A lone glutamate supplies the only charged side chain in a patch of strands and proline-bearing loops on a collagen-like protein from Actinomycetes. That patch is the target of a 112-residue nanobody. All structures and effects on binding described here are inferred by computation, and none has been measured.

Target sequence: MLVAAMLMGTVSTQATAGGGGGHEGDGNCSHTCPHGPQGPPGPPGPPGPPGPPGPPGPTLPTLIVQETYTLTSGLNTGIAVCPPGTVITGGGMKTPLGGNNLTVQVYESYPSADNTWTLSFNNSASTTGSYVVYAICLPVTPAS

Starting nanobody, numbered sequentially rather than by an antibody scheme: EVQLVESGGGLVQAGGSLRLSCVASGIEFGSSSSAWYRQPPGNERDWVATIGVNRDSYADSVKGRFTVSRDNAKNTLYLQMNSLEPEDTATYYCWDSRARIWGQGTLVTVSS

Predicted structure:
């Protein structure tokens, strides 16, 4: 979710002249009153407590992108690149070799740049085909 | 040499439709991830849509109106734009994760 808003210099000069200022408590009675003058107002109360914490910020949905490479025997290195306006948060790989095939040994899986995930692995089998590198990308909030 | 060439832009009335194309050479779209961006006059380039792994993604401002697709046999990325609004006026660019370059762009002008 991208939120774009153009800030126009809007100055609100609303001054609220509010509140009635009438005083009550003079000695007006329809009969004789024994009361003295009303005492002065009490002091201002203490400051109120801090307000509650704000709500959590919105969760931006992630974007998963991919790059497909030819799988060879021996060393393979692949990358996946996040689109402009996003940053990388993770990555991964998929091979056709499956979970019970122990011929793939990953030795690097890391963010090699602000927008790039790099994966390096050995394929000790003669199996060929393709493999996929994934990047998990987070949209950055654009300036509005 | 890797190139991305956008086309299909033009002048259209509000409520109208256009389909943009981006033809790639020097790379194959089927092996990478691709996106559309747009740059309104006098503004920065904004993301529009991406062909993703499990579903396509869209900016909130275009959801339901724009559809991204890809034809790997023609090595072409498409953006179908429906219910166009004057705010959609911009130069539209394609981007590809393997190419990592911008094309020249194609101008879309939506008149009221």
């Amino acid at each position: 979710m991208l939120v774009a808003a153009m800030l126009m210099g809007t100055v609100s000069t609303q001054a609220t002249a509010g509140g009635g200022g009438g005083h009550e408590g003079d000695g007006n009675c329809s009969h004789t009153c024994p009361h003295g003058p009303q005492g002065p107002p009490g002091p201002p109360g203490p400051p109120g407590p801090p307000g509650p914490p704000g709500p959590p910020g919105p969760t931006l949905p992630t974007l998963i992108v991919q790059e497909t490479y030819t799988l060879t025997s021996g060393l393979n290195t692949g990358i996946a690149v996040c689109p402009p306006g996003t940053v990388i948060t993770g990555g991964g790989m998929k091979t056709p070799l499956g979970g019970n095939n122990l011929t793939v040994q990953v030795y690097e899986s890391y963010p090699s740049a602000d927008n790039t995930w790099t994966l390096s692995f050995n394929n000790s089998a003669s199996t060929t085909g393709s493999y996929v590198v994934y990047a998990i990308c987070l949209p950055v909030t654009p300036a509005s | 040499e890797v190139q991305l060439v956008e086309s299909g832009g033009g002048l259209v009335q509000a409520g109208g439709s256009l389909r943009l194309s981006c033809v790639a050479s020097g790379i194959e779209f089927g092996s990478s991830s691709s996106a559309w961006y747009r740059q309104p006059p006098g503004n920065e380039r904004d993301w529009v849509a991406t062909i993703g792994v499990n579903r396509d993604s869209y900016a909130d401002s275009v959801k339901g109106r724009f559809t991204v697709s890809r034809d790997n046999a023609k090595n072409t990325l498409y953006l179908q734009m429906n219910s166009l609004e004057p705010e959609d006026t911009a130069t539209y660019y394609c981007w590809d994760s393997r190419a990592r370059i911008w094309g020249q762009g194609t101008l879309v002008t939506v008149s009221s």

In the starting model, the binder's Ser31 and Ser33 (CDR1) and Val53 (CDR2) hydrogen-bond to the backbone of one target strand, at Thr68, Gln66 and Ile64 respectively. Ser97 and Arg98 of CDR3 engage the glutamate, target Glu67. Binder Trp95 lies against target Pro83 and Pro84, and the framework's Tyr37 and Trp102 also meet the latter. Each variant is made from, and compared with, the best binder so far, called the template.

Ser31Asp/Ser33Glu is strongly disfavored by the calculation. Both serines bond to the target backbone, and Ser33 also rests against target Val65. The variant has no reliable pose, but a long, charged side chain plausibly suits that hydrophobic neighbor poorly.

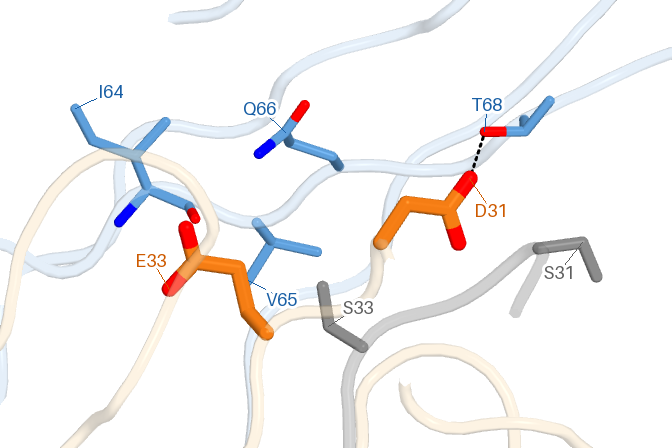
Ser31Asp/Ser33Glu, with old side chains gray, new ones orange, and target Ile64, Val65, Gln66 and Thr68 blue. The close-ups each come from a single predicted structure, whose polar contacts are dashed; only those that persist from model to model count as bonds in the text.

The calculation strongly disfavors Ser31Lys/Ser33Phe/Arg98His. It replaces the arginine that forms a salt bridge with target Glu67, and puts a ring where a small serine meets the strand. Crowding at binder position 33 is possible, though without a dependable model the three changes cannot be separated.

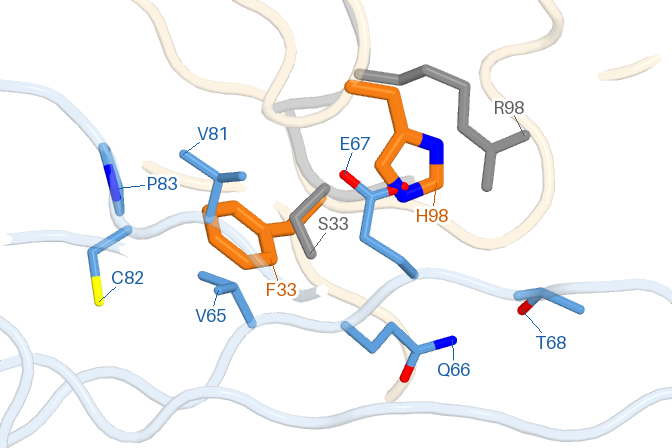
Ser33Phe and Arg98His laid onto the template's pose, near target Val65 to Thr68 and Val81 to Pro83.

Ser57Gln/Trp95Leu is disfavored. Ser57 of CDR2 only grazes target Leu63, whereas Trp95 covers two target prolines. Proline rings sit well on aromatic faces, so losing the indole is the likelier cost, although the new contacts are uncertain.

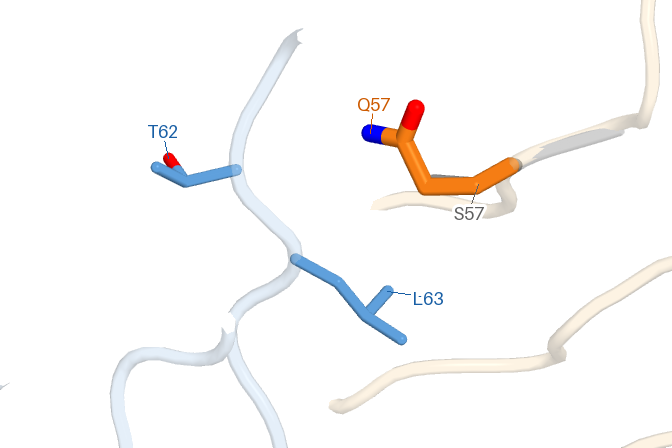
Ser57Gln laid onto the template's pose, beside target Thr62 and Leu63.

Ser32Asp/Gly52Trp/Arg100Val is heavily disfavored and cannot be placed with confidence. In the template, Ser32 brushes target Gln66 and Glu67, Gly52 brushes target Ile64, and Arg100 lies on target Val81. The aspartate might repel the glutamate, and the tryptophan might hold CDR2 away from the strand.

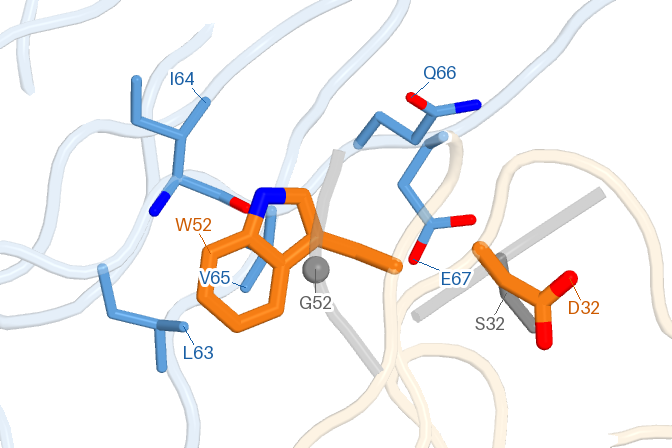
Gly52Trp and Ser32Asp overlaid on the template's pose, along target Leu63 to Glu67.

Ser31Leu/Val53Ser leaves the calculation essentially indifferent, and the template stays. Leu31 keeps the backbone bond to target Thr68 and adds packing against it. Ser53 still touches target Ile64 but loses the backbone bond there, along with packing on target Val65, Gln66 and Tyr134. A gain in one loop may offset a loss in the other.

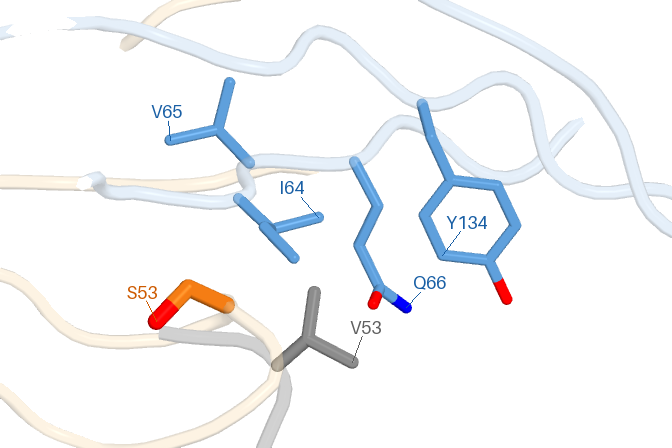
Val53Ser with target Ile64, Val65, Gln66 and Tyr134.

The calculation disfavors Gly30Gln/Ser32Leu/Thr50Tyr/Trp95Arg. Gly30 and Ser32 make little or no contact in the template, while Thr50 leans on target Leu63 and Trp95 on the proline pair. No trustworthy pose emerges, but tyrosine may be too large for its place, and a flexible, charged arginine is probably a poor substitute for the indole.

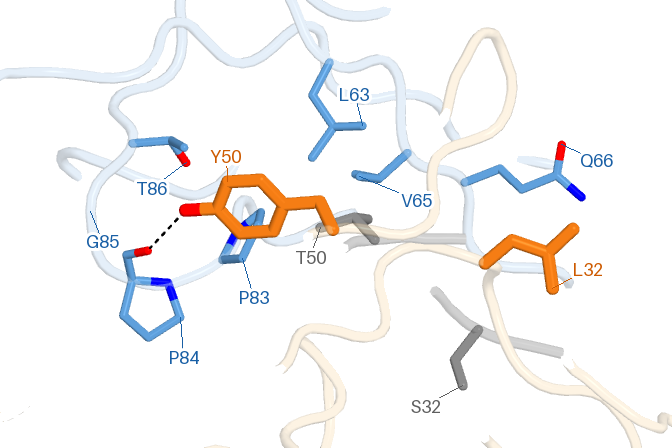
Thr50Tyr and Ser32Leu with target Leu63, Val65, Gln66 and Pro83 to Thr86.

Ser31Leu/Ser57Asn is favored and becomes the template. Leu31 again adds packing to its backbone bond with target Thr68. Asn57 settles against target Leu63, as does the framework's Trp47, while binder Thr50 largely withdraws. Better cover at both ends of the strand, this time with Val53 retained, may explain the gain, though neither change is tested alone.

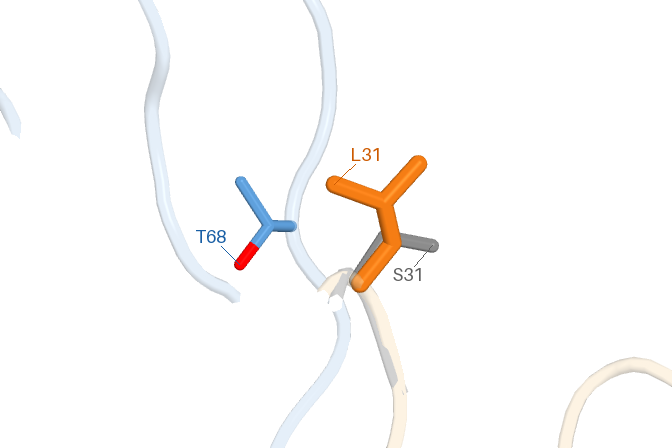
Ser31Leu beside target Thr68.

Ser33Thr/Val53Ile is disfavored by the calculation. Thr33 keeps its contact with target Val65 and its side-chain bond to the backbone of target Gln66, but loses the bond between the two backbones. Ile53 loses both the backbone bond to target Ile64 and the contact with Val65. In these surroundings, two extra methyl groups appear to disturb the main-chain pairing.

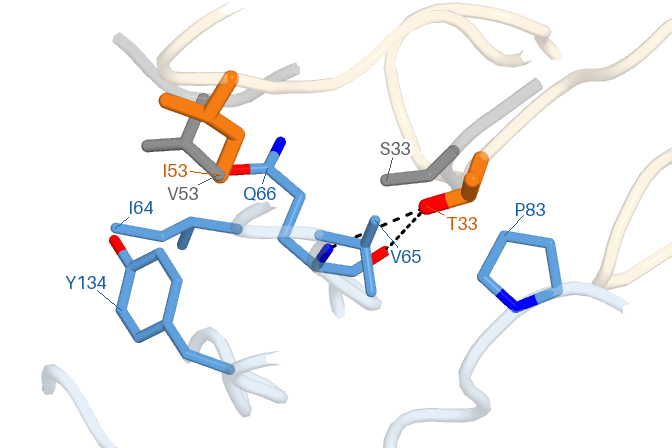
Ser33Thr/Val53Ile with target Ile64, Val65, Gln66, Pro83 and Tyr134.

Ser33Gly/Thr50Ser/Val53Leu/Asn54Leu is disfavored by a wide margin, with no settled pose. Thr50 and Asn54 touch the target only lightly in the template, but Ser33 and Val53 both grip its strand. Glycine removes a bonding hydroxyl and Leu53 reshapes a side chain that fits among four target residues, so either could loosen that grip.

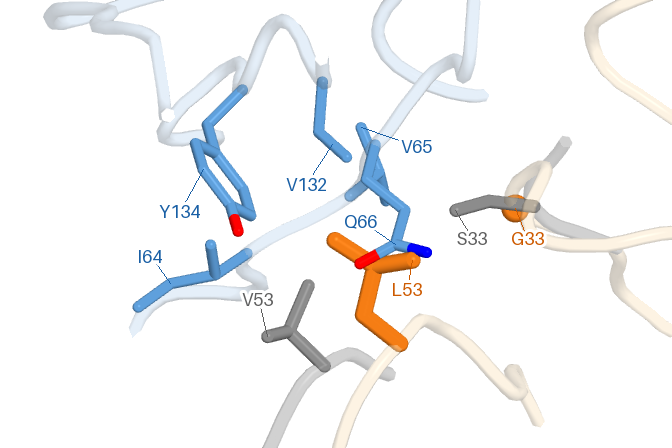
Val53Leu and Ser33Gly laid onto the template's pose, with target Ile64 to Gln66, Val132 and Tyr134.

The calculation strongly disfavors Gly52His/Val53Asn and gives it no reliable placement. A polar amide replaces the valine that packs against target Ile64, Val65, Gln66 and Tyr134. Since polar serine was tolerated there alongside Ser31Leu, suspicion falls more on the ring replacing Gly52, close to the target strand.

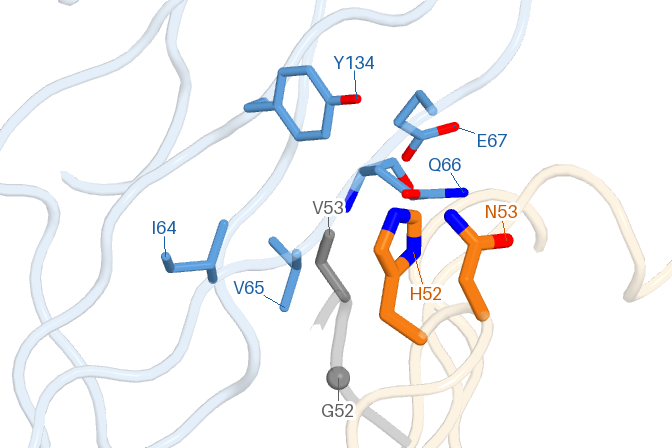
Gly52His/Val53Asn overlaid on the template's pose, with target Ile64 to Glu67 and Tyr134.

Leu31His/Trp95Val is sharply disfavored. The template's Leu31 lies against target Thr68, and its Trp95 spans target Cys82, Pro83 and Pro84. The variant's own contacts are unresolved, but valine seems far too small to cover that loop.

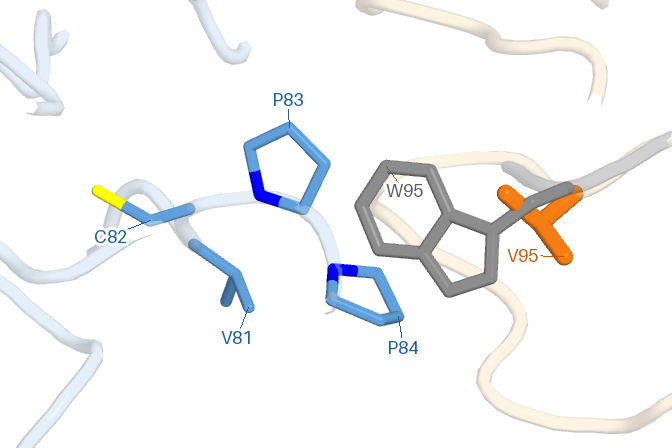
Trp95Val laid onto the template's pose, facing target Val81 to Pro84.

Ser32Ala/Ser33Gly is strongly disfavored, although it removes very few atoms. Ser32 makes only glancing contact, whereas the Ser33 side chain touches target Val65 and bonds to the backbone of target Gln66. Losing that anchor, together with glycine's added flexibility, may be why no firm pose is found.

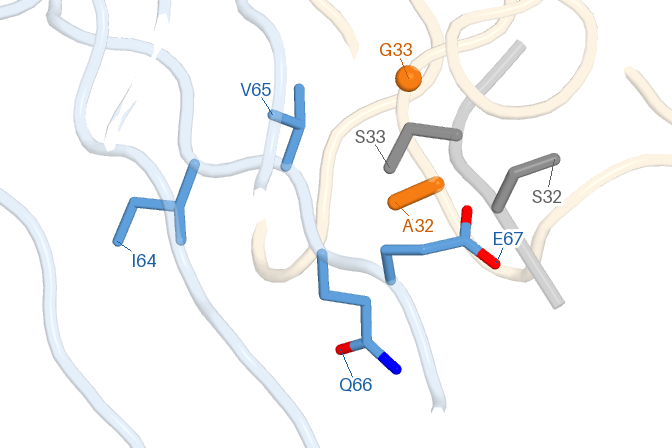
Ser32Ala/Ser33Gly along target Ile64 to Glu67.

The calculation heavily disfavors Ser32Leu/Arg98Lys, whose pose is uncertain. Arg98 both pairs with target Glu67 and bonds to the backbone of target Thr68. Lysine preserves the charge, so charge alone evidently cannot secure this variant. Its hydrogen-bonding geometry may fit less well, or Leu32 may crowd the neighboring strand.

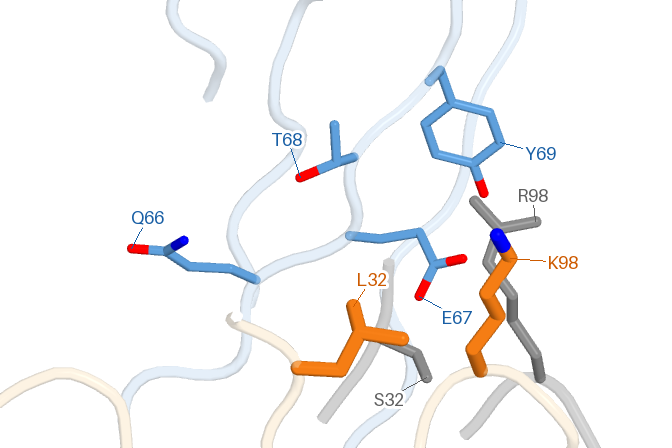
Ser32Leu/Arg98Lys with target Gln66, Glu67, Thr68 and Tyr69.

Ser33Thr/Thr50Val/Val53Ile/Asn54Asp is favored, and all four changes are carried forward. Thr33 now keeps both bonds to the backbone of target Gln66, and Val50 gives target Leu63 a nonpolar partner. Ile53 leaves target Ile64 and lies against target Gln66 and Val132. The amide of that glutamine bonds to the backbones of binder Ile53 and Asp54, and to the aspartate's side chain. Elsewhere, binder Leu31 gains a bond to target Thr68, while binder Trp47 and Arg55 reach target Pro139 and Ile64 respectively. Ser33Thr/Val53Ile was disfavored on this same template, so the difference lies with Thr50Val, Asn54Asp or both, perhaps because they support a new seating of CDR2.

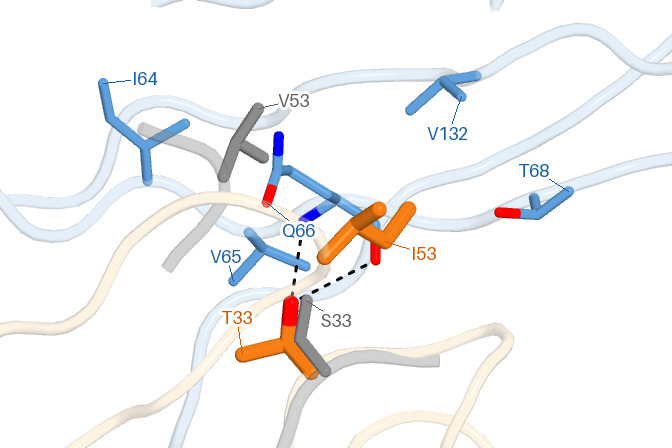
Val53Ile and Ser33Thr, with the old binder laid onto the new pose, near target Ile64 to Gln66, Thr68 and Val132.

The calculation favors Glu28Asp/Arg100Gln, making it the template. Binder position 28, in CDR1, has no stable contact before or after. Gln100 rests on target Val81 as the arginine did, and binder Trp47 loses its packing against target Pro139. These contacts do not explain the gain.

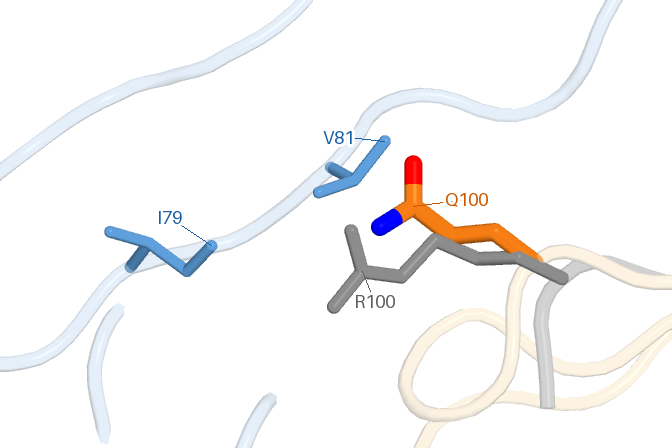
Arg100Gln beside target Ile79 and Val81.

Ser34Gln/Arg55Asn/Arg98His is favored and retained. Binder position 34 stays out of steady contact. Asn55 exchanges the arginine's packing on target Ile64 and Gln66 for a hydrogen bond to that glutamine. His98 gives up the salt bridge and the bond to target Thr68, yet still lies against target Glu67 and hydrogen-bonds to it. Binder Trp47 regains target Pro139, and binder Asn57 bonds to the backbone of target Thr62. No single change can be credited, but the salt bridge is dispensable here, which suggests that His98 need not have been the trouble in Ser31Lys/Ser33Phe/Arg98His.

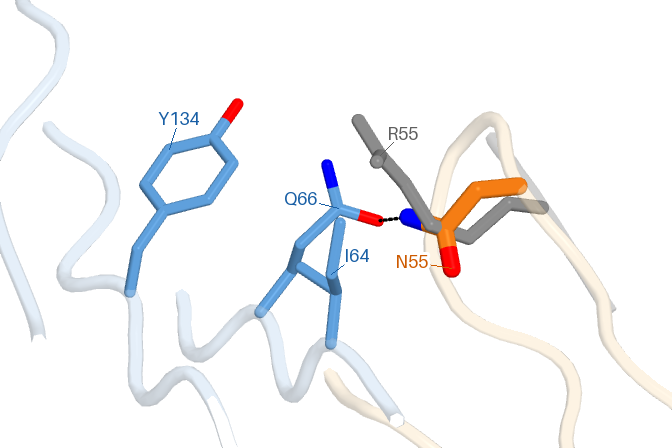
Arg55Asn with target Ile64, Gln66 and Tyr134.

This variant is the best overall. The calculation strongly favors it over the starting nanobody, and its interface is predicted with confidence.

Final sequence: EVQLVESGGGLVQAGGSLRLSCVASGIDFGLSTQAWYRQPPGNERDWVAVIGIDNDNYADSVKGRFTVSRDNAKNTLYLQMNSLEPEDTATYYCWDSHAQIWGQGTLVTVSS

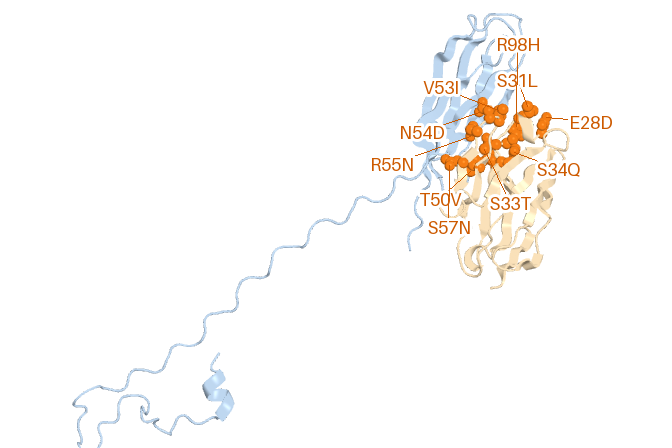
The final complex, with the target pale blue, the binder pale orange, and side chains that differ from the start as orange spheres.

The predictions favor a binder that follows the target strand from Leu63 to Thr68 and covers the nearby proline pair. In CDR1, that means leucine at position 31 against target Thr68, and a small hydroxyl side chain at 33 to bond with the strand's backbone. In CDR2, Ile53, Asp54 and Asn55 surround target Gln66 with hydrogen bonds, while Val50 and Asn57 join the framework's Trp47 over target Leu63. Target Glu67 takes hydrogen-bond donors, with serine at binder position 97 and histidine or arginine at 98. The binder's aromatic Tyr37, Trp95 and Trp102 hold the prolines, and its Gln100 covers target Val81.

The predictions argue against rings in place of binder Gly52, against glycine, glutamate or phenylalanine at 33, and against replacing Ser32 or Trp95. Each of these cautions comes from variants with several changes, and context matters: Thr33 and Ile53 are favored together only when Val50 and Asp54 accompany them.